Nanobody variants against a putative pterin-4-alpha-carbinolamine dehydratase

The target is a putative pterin-4-alpha-carbinolamine dehydratase, modelled with this sequence: MTERLSDTARKTVLGPLLDNGWELLGDRDAMRKTFKFKDFTEAFGWMTRAAMFAEKWDHHPEWSNTYNTVVVTLTTHDVDGLSALDAKLARKMDGL

The starting nanobody, numbered sequentially rather than by an antibody scheme, is: QLQLVESGGGLVQAGGSLRLSCTASGRTSAMGWFRQGPGKEREFVALINLSGSETYYADSVKGRFTISRDNAKNTLYLQMNSLKSEDTAVYYCAAGDVFSLNDERWDYWGKGTRVTVSS

Predicted complex (target, then binder):
Amino acid sequence: MTERLSDTARKTVLGPLLDNGWELLGDRDAMRKTFKFKDFTEAFGWMTRAAMFAEKWDHHPEWSNTYNTVVVTLTTHDVDGLSALDAKLARKMDGL
Amino acid sequence: QLQLVESGGGLVQAGGSLRLSCTASGRTSAMGWFRQGPGKEREFVALINLSGSETYYADSVKGRFTISRDNAKNTLYLQMNSLKSEDTAVYYCAAGDVFSLNDERWDYWGKGTRVTVSS
Repeated sequence: MTERLSDTARKTVLGPLLDNGWELLGDRDAMRKTFKFKDFTEAFGWMTRAAMFAEKWDHHPEWSNTYNTVVVTLTTHDVDGLSALDAKLARKMDGL
Repeated sequence: QLQLVESGGGLVQAGGSLRLSCTASGRTSAMGWFRQGPGKEREFVALINLSGSETYYADSVKGRFTISRDNAKNTLYLQMNSLKSEDTAVYYCAAGDVFSLNDERWDYWGKGTRVTVSS
């Protein structure tokens, strides 16, 4: 069962993500990060690898790609906010 | 263009308290306080989202500083307690559409208010 992150979990989970360049949206419970790559092929390859985990976990990002740049927004629509799945996918994306 | 005006800075002895205010000329979304000490890069101090439900503090100020906002007055606050000489800096109010530790991601900035903490 997917649940919105508790206030306590937010303090421990979101801090490291902010330190790694994730940003919280000011008026929506969502987080966003811009990833830059050498060229389009690297960006698309990265997106393909990220998509494998998104599909495995049945948790998909809102994202766009322009040339070497991928903008990723994570939120969990069912709970109208951030969940542990958002954080899990964000951590995986930071490591790919 | 949104204008941000800080106030409340000044000279205070170590261990003392100050309250900073920042009045915005219009509606804002995410807001925050940053500071720049002598010879240092500007660093984040405290951030707050529109509703005030999310706050985030630099480790160096956690437990001593409290960020808050009054959206009816378009005003951001920073309550600074147990001040240390290391807190001496120019404090800047920032506003933008994202809640970010990166000062480059903020669209609007005040001119800053100076805080000097003496021993």

All structures and effects on binding described here are computer predictions, not measurements.

What happens when the binder takes the swap L50->K in its second binding loop, CDR2?

Prediction: The variant ranks about level with the starting design, which remains the baseline. L50 lies against target D27 and forms a backbone hydrogen bond with target G26. Lysine could in principle pair with the aspartate, but the variant has no reliable modelled position, so its contacts are unknown.

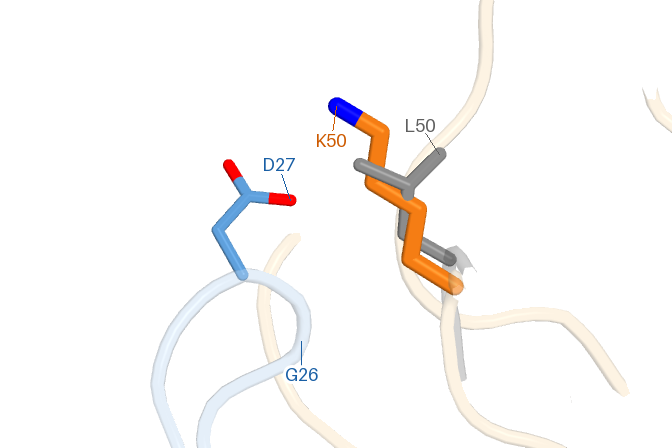
L50->K beside target G26 and D27, with the old side chain in gray, the new one in orange and target residues in blue. Here and below, any dashes link polar atoms that lie close in one sampled model; the discussion ignores those that don't recur across predictions.

How does the binder respond to S100->N in its third loop, CDR3?

Prediction: Predicted affinity decreases, and serine stays. S100 touches target E23 and hydrogen bonds to it. The larger asparagine may fit less easily in this baseline, though the modelled complex is too uncertain to confirm that.

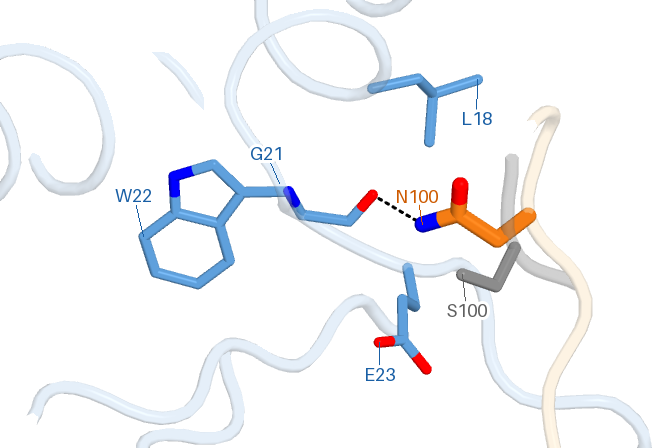
S100->N with target L18, G21, W22 and E23.

What does R105->Y, further along CDR3, do?

Prediction: The variant ranks lower and is set aside. R105 rests against E23, on a target strand, and forms a salt bridge with it. No dependable arrangement emerges for the variant, but a neutral tyrosine cannot supply that charge pairing, which is a plausible reason for the loss.

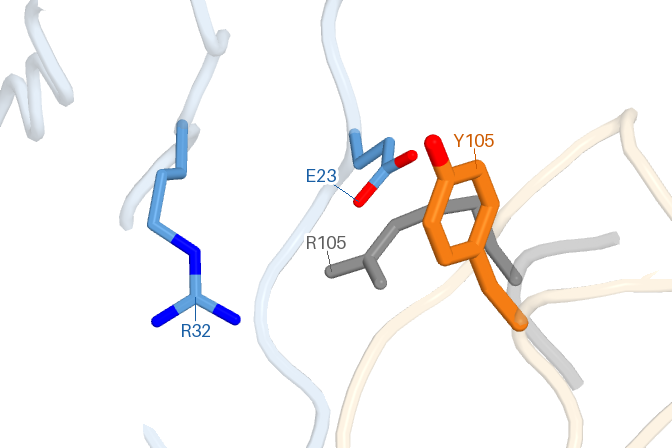
R105->Y with target E23 and R32.

How does F99->I, near the start of CDR3, compare with the baseline?

Prediction: Predicted affinity rises sharply, and this variant becomes the baseline. F99 presses against target L18 and L24 and makes a backbone hydrogen bond to L24. I99 keeps only the hydrogen bond, while binder Y56 trades contact with target G15 for contact with L24. The smaller, branched side chain may let its neighbours settle better on this hydrophobic patch, although the contacts alone do not explain so large a gain.

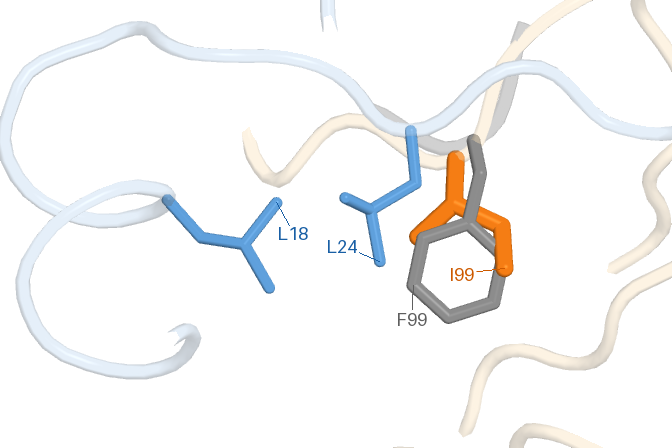
F99->I with target L18 and L24.

With I99 in place, what follows from the CDR3 swap L101->V?

Prediction: The modelled interface deteriorates greatly, so leucine is retained. L101 spans L18 and D19 on the target helix, whereas valine reaches only L18. Binder T55 also loses a backbone hydrogen bond to target K11, and binder S100 loses its packing against target E23. The effect of this short, nonpolar side chain appears to spread beyond its own site.

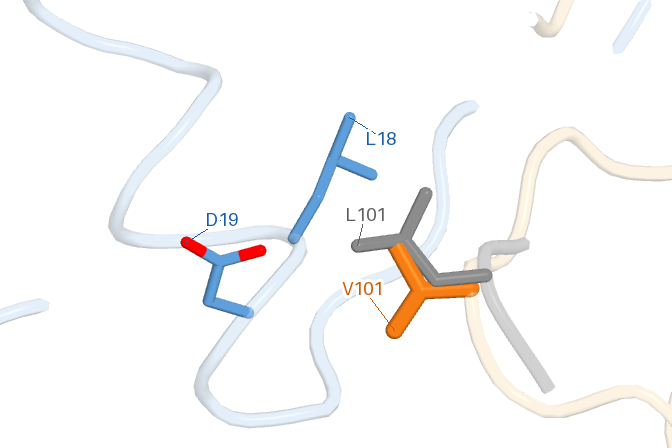
L101->V with target L18 and D19.

Where does a binder with S100->A rank?

Prediction: It ranks lower, and the baseline stands. Both serine and alanine lie against target E23, so the contacts offer no clear explanation. The serine hydroxyl may suit the acidic neighbour, even though it shows no hydrogen bond to it in this baseline.

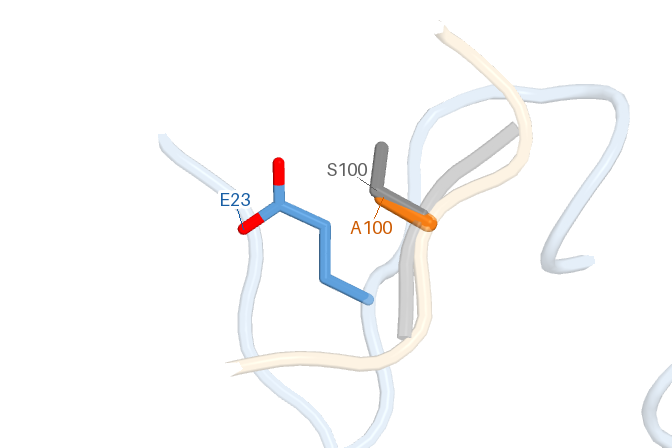
S100->A beside target E23.

What is the joint effect of the adjacent CDR3 swaps V98->Y and I99->H?

Prediction: Predicted affinity falls steeply, and neither swap is kept. In the baseline, V98 lies along target E23, L24 and L25, and I99 bonds to the backbone of L24. The variant cannot be placed on the target with confidence. Two rings may crowd this close approach to the strand, but their separate effects are unknown.

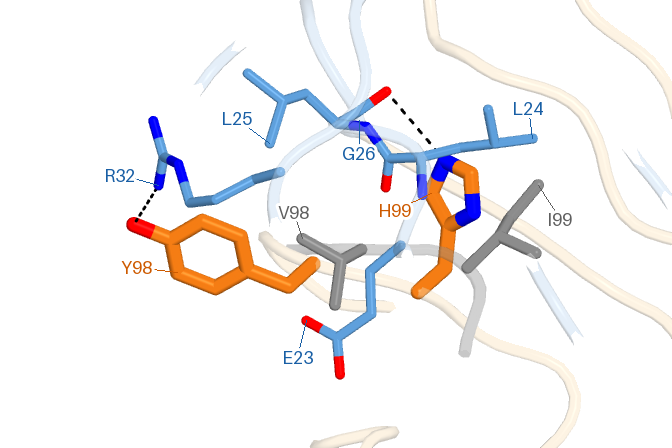
V98->Y and I99->H with target E23, L24, L25, G26 and R32.

What if the binder carries S100->E?

Prediction: The variant comes out far behind in the prediction and is dropped. S100 sits against target E23, so glutamate would bring a longer, negatively charged side chain next to another negative charge. Repulsion is a reasonable inference, with no trustworthy structure to check it against.

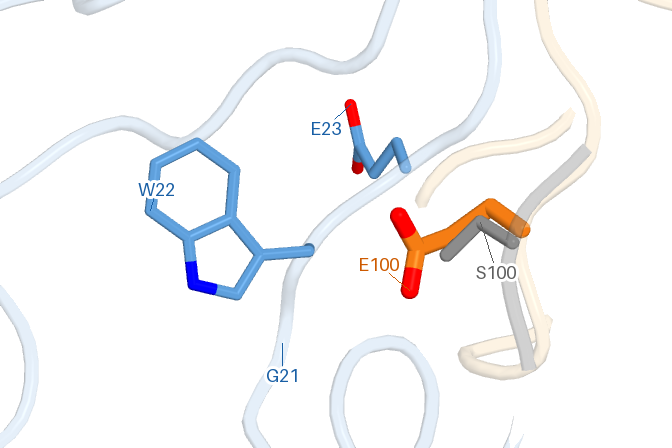
S100->E, laid onto the baseline's pose, with target G21, W22 and E23.

How does the binder fare with the conservative swap R105->K?

Prediction: Predicted affinity decreases, and arginine stays. Lysine preserves the salt bridge to target E23 but not the packing against it, and binder S100 also loses its packing there. Positive charge alone seems insufficient, and the broad, flat end of arginine may cover the glutamate better.

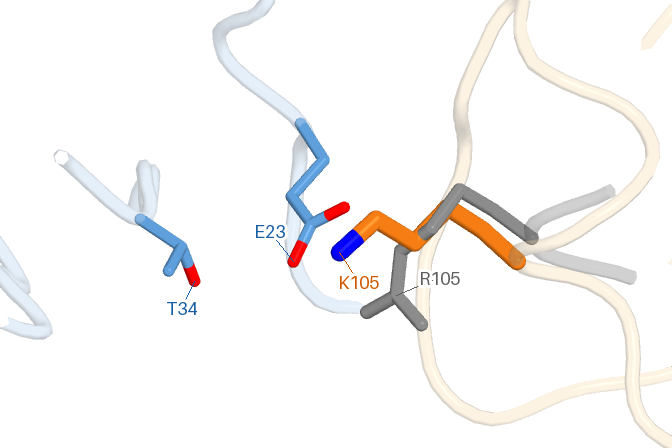
R105->K with target E23 and T34.

What comes of shortening a CDR3 side chain by one carbon with I99->V?

Prediction: The variant ranks lower, leaving isoleucine in place. Valine retains the backbone hydrogen bond to target L24 and even adds packing against that residue, so the contacts do not account for the decline. An extra contact need not mean a better modelled interface.

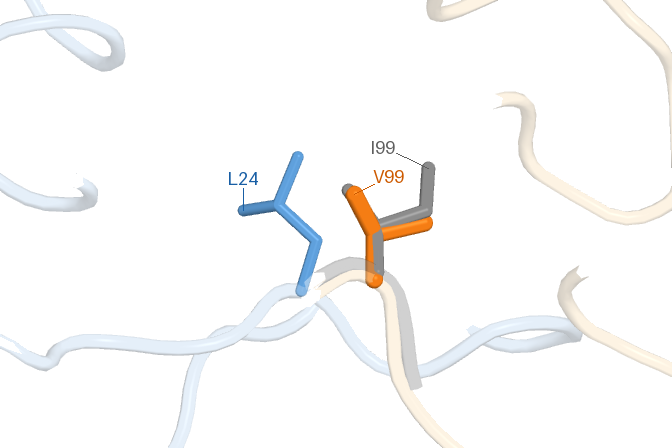
I99->V beside target L24.

What does S29->A do in the binder's first loop, CDR1?

Prediction: Predicted affinity is essentially unchanged, and the swap is not carried forward. S29 only grazes G26 and D27 in a target loop. Alanine settles against both, and binder N49 gains contact with G26, but the closer fit brings no evident advantage.

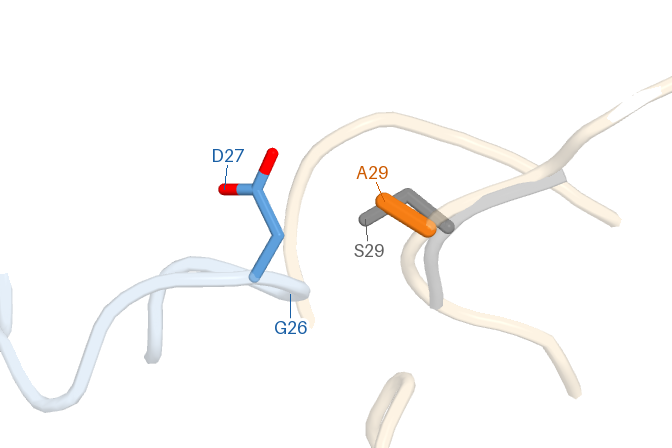
S29->A with target G26 and D27.

How does a binder combining L50->K with I99->S compare?

Prediction: It comes out behind in the prediction, and the baseline holds. K50 replaces packing on target D27 with a salt bridge, and both swapped positions keep their backbone hydrogen bonds. Binder S29 gains a hydrogen bond to D27, but binder T55 loses its bond to target K11, and binder Y56 shifts from target L24 to G15. Since L50->K alone is neutral in the starting design, the loss of isoleucine is the likelier cause, though it is not tested separately as I99->S.

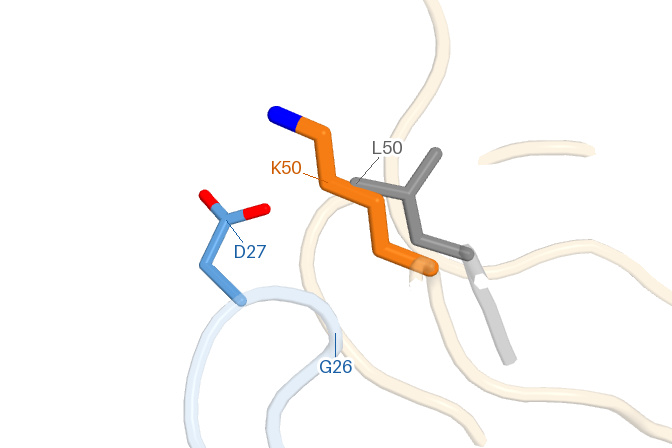
The L50->K swap of this pair, with target G26 and D27.

What happens with two prolines, A30->P in CDR1 and D103->P in CDR3?

Prediction: The modelled interface improves, and both swaps enter the baseline. P30 rests on target G26, which A30 hardly reaches, while binder position 103 has no stable target contact before or after. Binder L50 gives up its contacts with target G26 and D27, and binder S100 loosens from target E23. Proline restricts the backbone and may steady either loop, but the gain belongs to the pair.

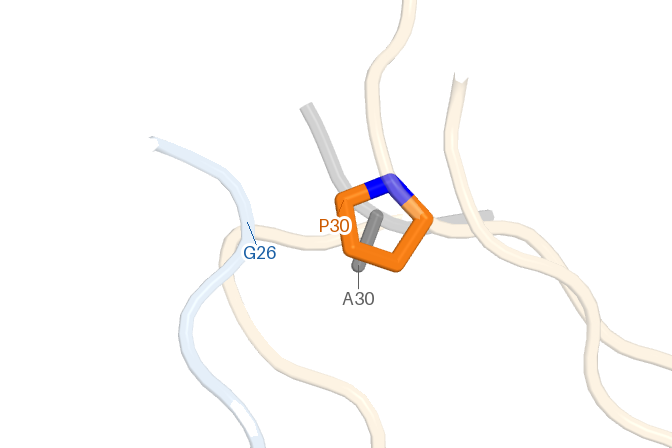
The A30->P swap of this pair, beside target G26.

On this baseline, what is the effect of E54->D in CDR2?

Prediction: Predicted affinity increases, making this variant the baseline. Aspartate keeps both the packing and the salt bridge that glutamate makes with R10 on the target helix, and binder Y56 gains contact with target L14. The shorter acid may draw the loop closer to the helix while preserving the charge pair.

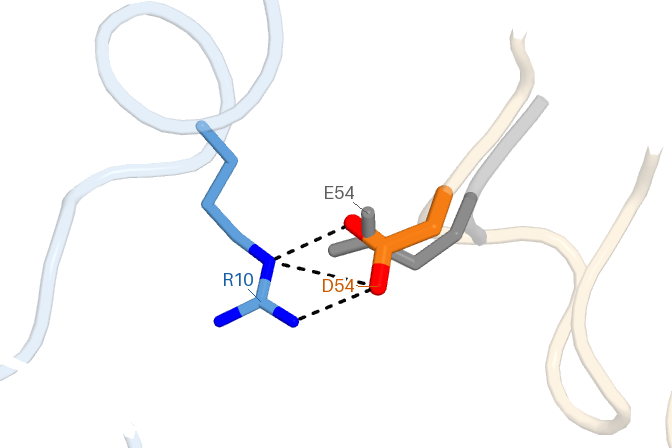
E54->D beside target R10.

How does the CDR1 swap P30->I turn out?

Prediction: The variant ranks far lower, so proline stays. Isoleucine makes no lasting contact with the target, giving up the packing on G26, and binder V98 loses touch with target E23. This single swap suggests that the compact ring or backbone constraint of proline matters more here than hydrophobic bulk.

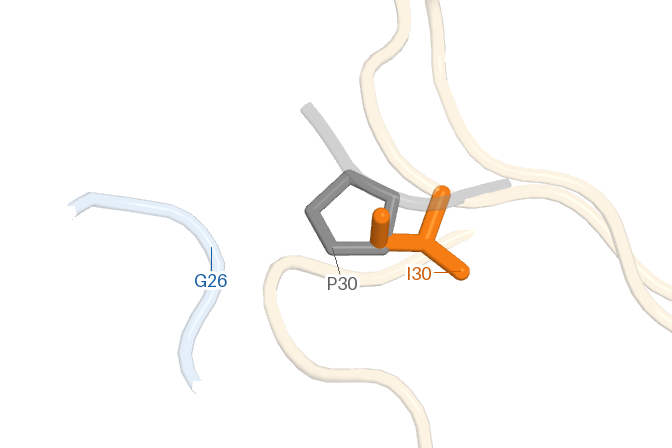
P30->I beside target G26.

What results from pairing T55->Y in CDR2 with S100->N in CDR3?

Prediction: The variant finishes about even with the baseline, and neither swap is adopted. Y55 lies against target K11 in place of the hydrogen bond made by T55. N100 touches and hydrogen bonds to target E23, which serine now only brushes. The two changes may offset each other, or both may matter little in this baseline.

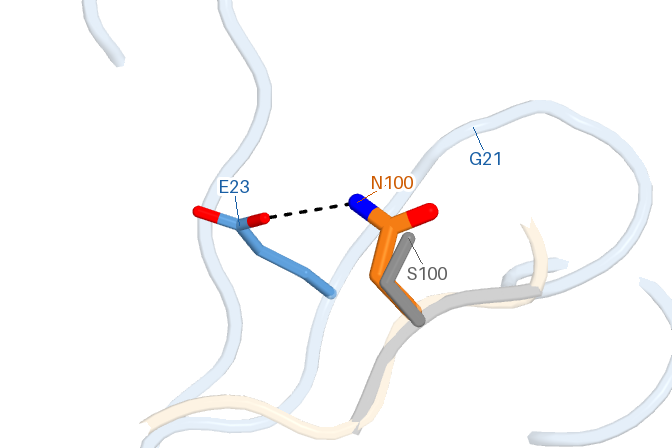
The S100->N swap of this pair, with target G21 and E23.

Where does R105->A leave the binder?

Prediction: Predicted affinity falls, and the baseline is retained. Alanine scarcely reaches target E23 and cannot form the salt bridge. The swap also removes a positive charge from near target R32, but any relief from repulsion apparently fails to repay the loss.

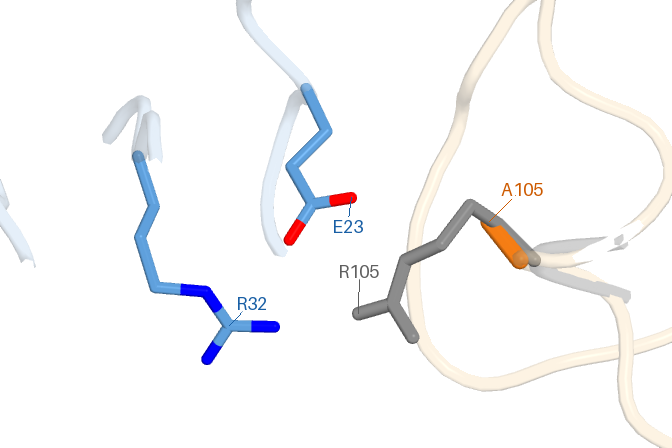
R105->A with target E23 and R32.

What does the polar swap L101->T do in CDR3?

Prediction: Predicted affinity holds roughly steady, and leucine remains in the baseline. Threonine loses contact with target D19 but still touches target L18 and adds a hydrogen bond to its backbone. That bond may compensate for the shorter reach, which would explain why the similarly sized valine fares so much worse, albeit on an earlier baseline.

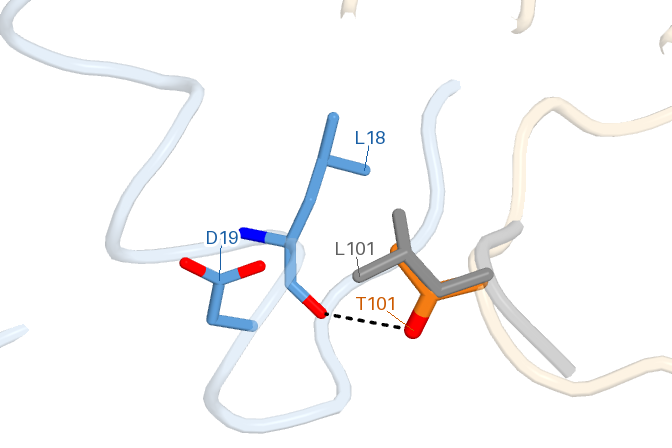
L101->T with target L18 and D19.

How does the binder do with P30->S and L101->Y together?

Prediction: The modelled interface deteriorates markedly, and both swaps are discarded. Serine makes only glancing contact with target G26, where proline sits snugly. Tyrosine still covers target L18 and D19, but binder Y56 loses target L14, and binder I99 loses the contact it has with L18 in this baseline. The missing proline, crowding by the aromatic ring, or both could be responsible.

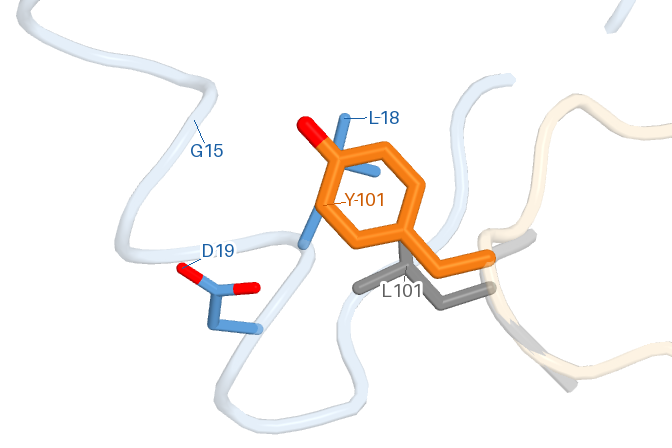
The L101->Y swap of this pair, with target G15, L18 and D19.

The best design overall carries A30->P, E54->D, F99->I and D103->P, and ranks far higher than the start in the prediction. Its interface is modelled with confidence, and its sequence is: QLQLVESGGGLVQAGGSLRLSCTASGRTSPMGWFRQGPGKEREFVALINLSGSDTYYADSVKGRFTISRDNAKNTLYLQMNSLKSEDTAVYYCAAGDVISLNPERWDYWGKGTRVTVSS

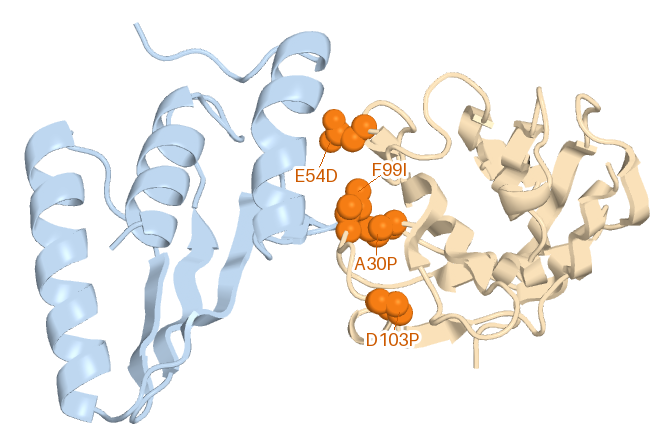
The whole final complex, with the target in pale blue, the binder in pale orange and side chains that differ from the start as orange spheres.

The predictions favor a binder that grips both the target helix and the neighbouring strand. Along the helix, a short acid at binder position 54 pairs with target R10, binder T55 hydrogen bonds to target K11, and the aromatic binder Y56 covers target L14, G15, L18 and L24. Leucine at binder position 101 spans target L18 and D19, with threonine a comparable alternative.

Along the strand and the loop after it, binder I99 and D97 make backbone hydrogen bonds to target L24 and G26 respectively, while binder V98 lies against target E23 and L25. Isoleucine is preferred at position 99 over both the larger phenylalanine and the smaller valine. The predictions also favor proline at binder position 30 against target G26, and serine at 100 and arginine at 105 beside target E23. Binder P103 has no steady contact, and its own contribution is unknown.

The binder swaps that the predictions disfavor most are an acid at 100, valine at 101, isoleucine at 30, rings at 98 and 99 together, and serine at 30 combined with tyrosine at 101. Every tested replacement of R105 also lowers predicted affinity, and added contacts with target D27 bring no predicted gain in the variants that make them.